A tryptophan on a helix, near a loop flanked by valine and methionine, marks this site on a cystatin domain-containing protein from a flowering plant. The binder is a nanobody, numbered sequentially rather than by an antibody scheme. All structures and outcomes here are predictions, and real binding may differ.

Target: MAFSASFSRSFSLLVIFSFLSLRFSSALRPGGRSAIPNVKSNTEVQDLGKFCVEKYNQVHDSRLVFSEVVQGERQVVSGMKYYLLIEAKDGDVLKKFDAVVVVQAWRHSKQMLSFSPSTD

Starting nanobody: QVQLQESGGGLVQPGGSLRLSCAASGSIFSSSFVGWYRQAPGKQREPVAISITERIIYYAEPVKGRFTISRDNAQNKVYLQMNSLKPEDTAVYYCWLFDYRTGESSWGQGTQVTVSS

That tryptophan, the target's Trp106, is initially surrounded by the binder's Phe33, Tyr37, Pro47, Ile50, Ile52, Tyr58 and Trp96. Each variant mutates the working design, meaning the best nanobody so far.

Mutating phenylalanine 33 to leucine lowers computed binding. In CDR1, the ring rests against the target's Gly79 and Trp106, whereas the variant has no reliable placement. Leucine may offer too little flat surface.

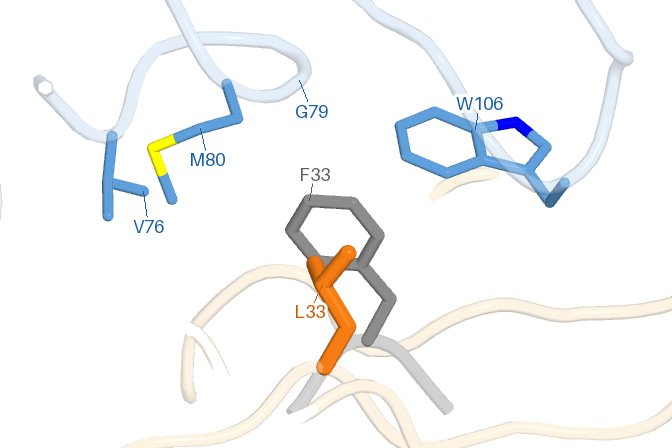
Phenylalanine 33 (gray, old) to leucine (orange, new), with target Val76, Gly79, Met80 and Trp106 (blue). Dashes in these pictures mark polar contacts in a single prediction; a bond that most other predictions lack is treated as absent in the text.

Phenylalanine 33 to glutamate with tyrosine 58 to leucine comes out behind in the prediction. Both rings touch the target's Trp106, and Tyr58 also meets its Arg107. Losing either could explain the now uncertain docking.

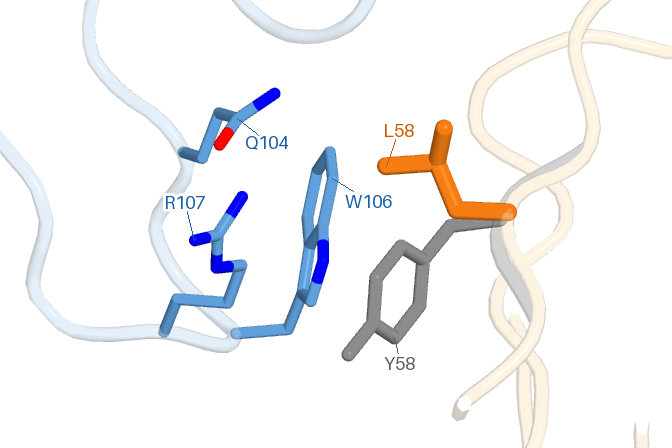
Tyrosine 58 to leucine, overlaid on the earlier pose near target Trp106 and Arg107.

With tyrosine 100 to methionine, computed binding goes down. This CDR3 tyrosine lies against the target's Val76 and Met80, and its flexible replacement yields no dependable pose despite being hydrophobic.

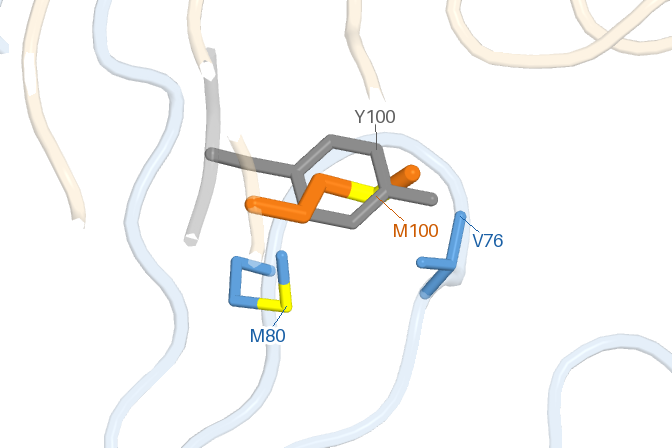
Tyrosine 100 to methionine, beside target Val76 and Met80.

Tyrosine 100 to arginine also falls behind in the prediction. Its placement is unresolved, but a positive charge may suit neither that nonpolar patch nor the target's nearby Arg74.

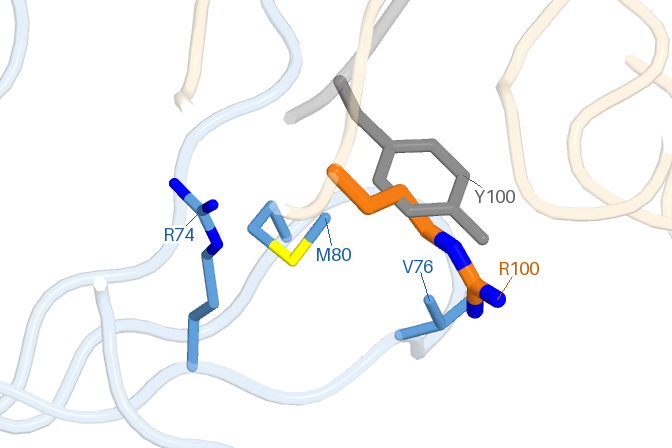
Tyrosine 100 to arginine, with target Arg74, Val76 and Met80.

Pairing serine 31 to isoleucine with isoleucine 52 to leucine reduces computed binding. Ser31 has no consistent partner, while Ile52 meets the target's Ser78 and Trp106. The variant's geometry is too uncertain to implicate either mutation.

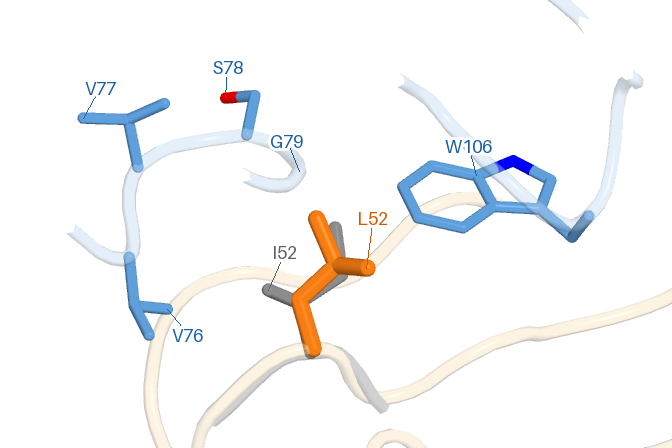
Isoleucine 52 to leucine, overlaid on the earlier pose near target Ser78 and Trp106.

Isoleucine 50 to lysine plus arginine 101 to phenylalanine comes out behind in the prediction. Ile50 touches the target's Trp106, and the backbone of Arg101 hydrogen-bonds to target Arg74. Burying a charge beside the tryptophan may be costly, though no clear pose emerges.

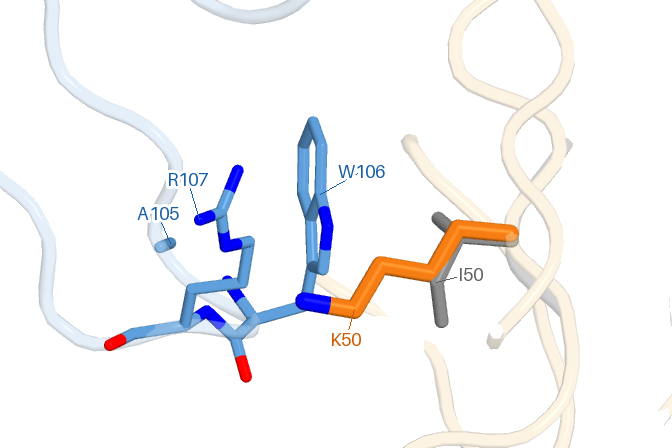
Isoleucine 50 to lysine, overlaid on the earlier pose near target Ala105, Trp106 and Arg107.

Changing only isoleucine 50 to methionine sends computed binding down. Docking again becomes uncertain, suggesting that the contact with target Trp106 depends on isoleucine's compact, branched shape as well as its hydrophobicity.

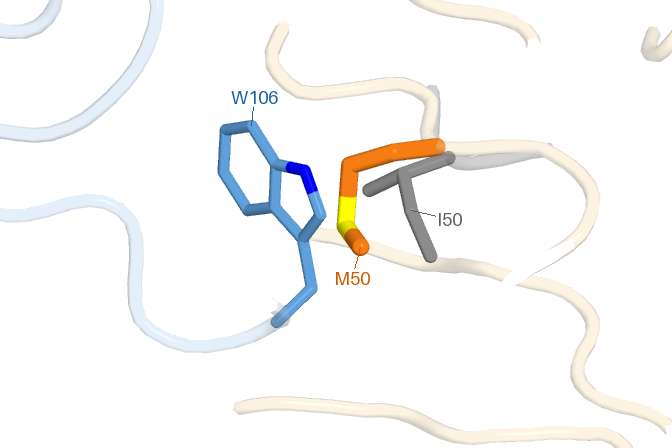
Isoleucine 50 to methionine, overlaid on the earlier pose beside target Trp106.

A variant with phenylalanine 33 to methionine and threonine 102 to isoleucine trails in the prediction, so the starting nanobody remains the working design. It replaces the ring against target Trp106 and a threonine that grazes target Glu44, and cannot be placed reliably. The lost ring is again a plausible cause.

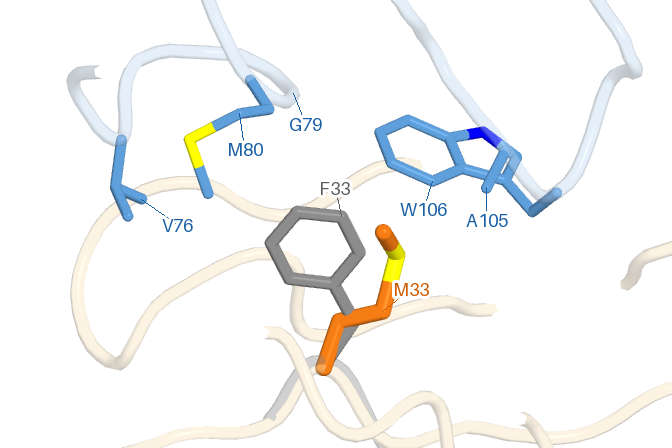
Phenylalanine 33 to methionine, overlaid on the earlier pose near target Gly79 and Trp106.

Isoleucine 57 to leucine with arginine 101 to aspartate raises computed binding and becomes the working design. Leu57 reaches the target's Trp106, where isoleucine had no stable contact. Asp101 replaces a backbone hydrogen bond to target Arg74 with a salt bridge, and also hydrogen-bonds to target Asn42. Pairing opposite charges probably helps, but neither mutation is tested alone.

The pose also shifts. The binder's Ile52 leaves target Ser78 and Trp106 for Val76, and its Ile56 loses target Val77. Its Phe33 and Tyr100 gain target Met80 and Arg74, respectively.

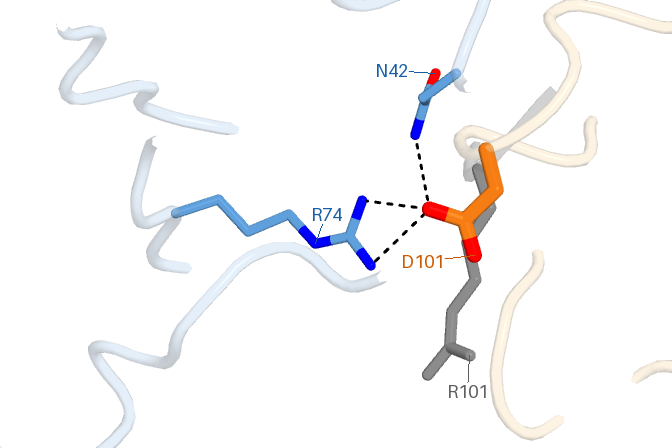
Arginine 101 to aspartate near target Asn42 and Arg74, with the old binder overlaid on the new pose.

Tyrosine 100 to glycine comes out far ahead in the prediction and is carried forward. The ring had leaned on the target's Arg74 and Met80, while glycine only brushes its Asn42, Glu44, Arg74 and Tyr82. Elsewhere, the binder's Phe33, Leu57 and Asp101 gain packing against target Ala105, Ser78 and Asn42, respectively. Less bulk or a more flexible backbone may let these residues settle. Methionine and arginine offered neither to this degree, though they were tried before the pose shifted.

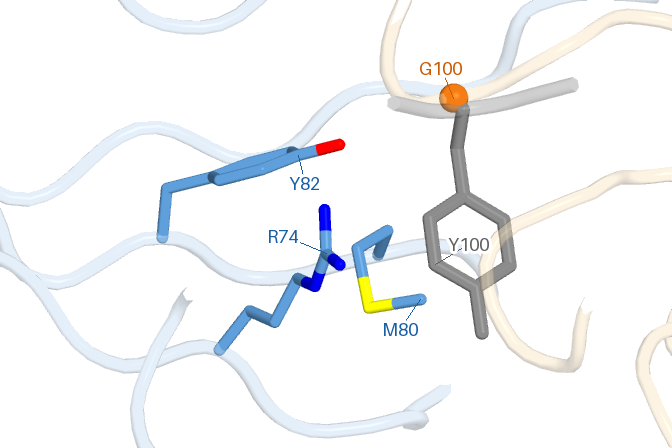
Tyrosine 100 to glycine, with target Arg74, Met80 and Tyr82.

With isoleucine 28 to valine and isoleucine 52 to leucine, computed binding drops sharply. Position 28 has no lasting contact either way, and Leu52 keeps target Val76 while adding Met80. The pose moves and the binder's Asp101 loses its packing against target Asn42, but the contacts hardly explain so large a drop.

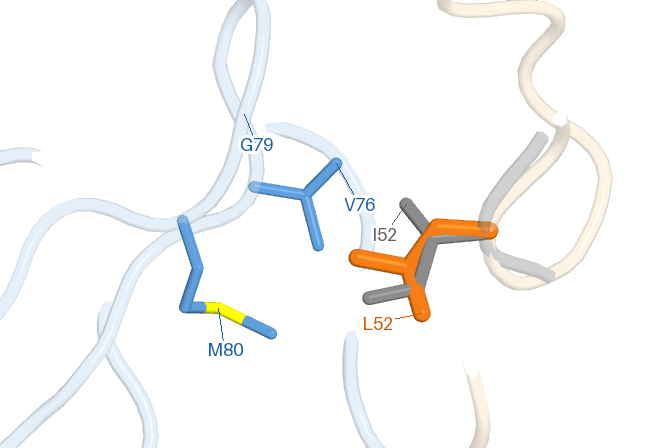
Isoleucine 52 to leucine, with target Val76, Gly79 and Met80.

Arginine 55 to isoleucine with aspartate 101 to threonine lands far behind in the prediction. In the working design, Arg55 lies along the target's Val76 and Val77 and hydrogen-bonds to the Val76 backbone. Asp101 holds target Asn42 and Arg74, and its backbone bonds to that of target Thr43 and Glu44. The variant lacks a trustworthy pose, plausibly because isoleucine's side chain cannot hydrogen-bond and threonine cannot form a salt bridge.

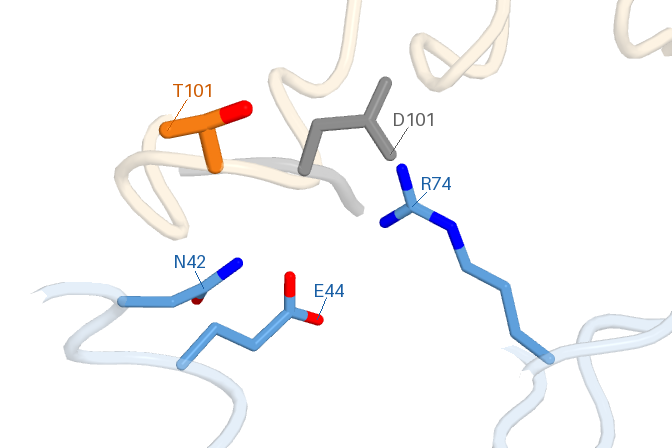
Aspartate 101 to threonine, with target Asn42, Glu44 and Arg74.

Aspartate 99 to asparagine leaves computed binding about level and is not kept. Neither side chain steadily engages the target, so this charge seems to matter little.

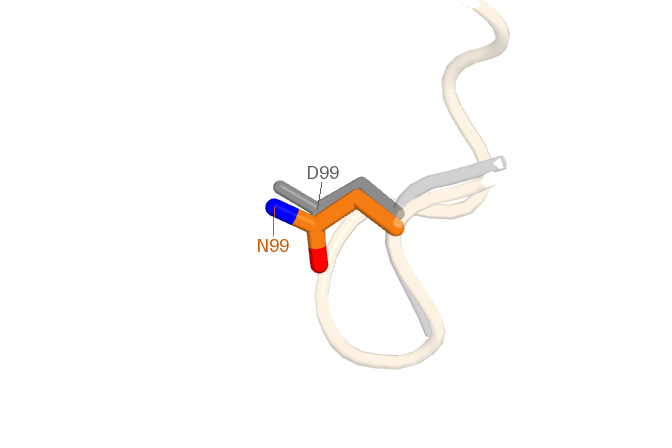
Aspartate 99 to asparagine, with no target residue close enough to draw.

Together, isoleucine 50 to lysine, phenylalanine 98 to serine and glycine 103 to asparagine cut computed binding steeply. The original residues touch the target's Trp106, Ala105 and, faintly, Glu44, respectively. Making two hydrophobic contacts polar may be why the variant finds no convincing position.

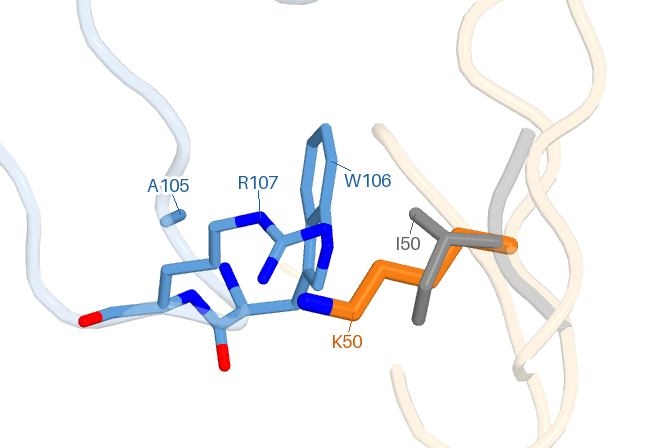
Isoleucine 50 to lysine, overlaid on the earlier pose beside target Ala105, Trp106 and Arg107.

Serine 31 to threonine, leucine 57 to isoleucine and glycine 100 to tyrosine come out far behind in the prediction. Ser31 only skims the target's Arg74 and Met80, while Leu57 sits against its Ser78 and Trp106. Docking becomes unreliable, which fits the earlier preference for glycine at 100, although any of the three could contribute.

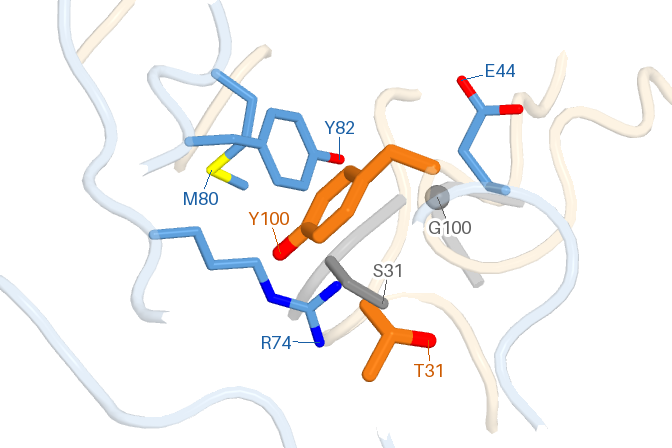
Glycine 100 to tyrosine and serine 31 to threonine, overlaid on the earlier pose near target Glu44, Arg74, Met80 and Tyr82.

With isoleucine 52 to leucine, phenylalanine 98 to tyrosine and aspartate 99 to asparagine, computed binding goes up, and all three are kept. Leu52 again adds target Met80 to Val76, and Asn99 has no regular partner. Tyr98 retains target Ala105 and now touches and hydrogen-bonds to target Glu44, presumably through its hydroxyl. That bond is an appealing explanation, but no variant isolates it. Leu52 also appeared in a variant that fell far behind, so a mutation is hard to judge apart from its companions.

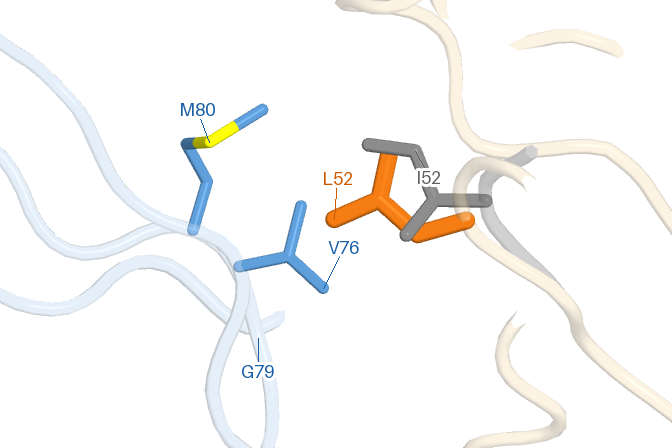
Isoleucine 52 to leucine, beside target Val76, Gly79 and Met80.

This variant is the best overall, far ahead of the start in the prediction. It carries Leu52, Leu57, Tyr98, Asn99, Gly100 and Asp101, and its interface is modelled with confidence.

Final nanobody: QVQLQESGGGLVQPGGSLRLSCAASGSIFSSSFVGWYRQAPGKQREPVAISLTERILYYAEPVKGRFTISRDNAQNKVYLQMNSLKPEDTAVYYCWLYNGDTGESSWGQGTQVTVSS

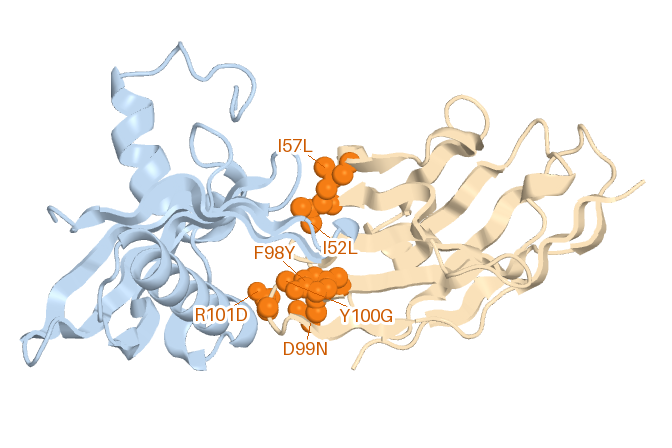
The final complex, with the target pale blue, the binder pale orange and side chains that differ from the start as orange spheres.

The predictions favor an aromatic and hydrophobic enclosure for the target's Trp106, built from the binder's Phe33, Pro47, Ile50, Leu57, Tyr58 and Trp96. Beside it, aliphatic Leu52 covers target Val76 and Met80, while Arg55 hydrogen-bonds to the Val76 backbone. At the polar edge, they favor glycine at binder position 100, aspartate at 101 facing target Asn42 and Arg74, and probably tyrosine at 98 facing target Glu44. They argue against removing the ring at 33, putting a long or charged side chain at 50, restoring bulk at 100, or giving up Arg55 and Asp101 together.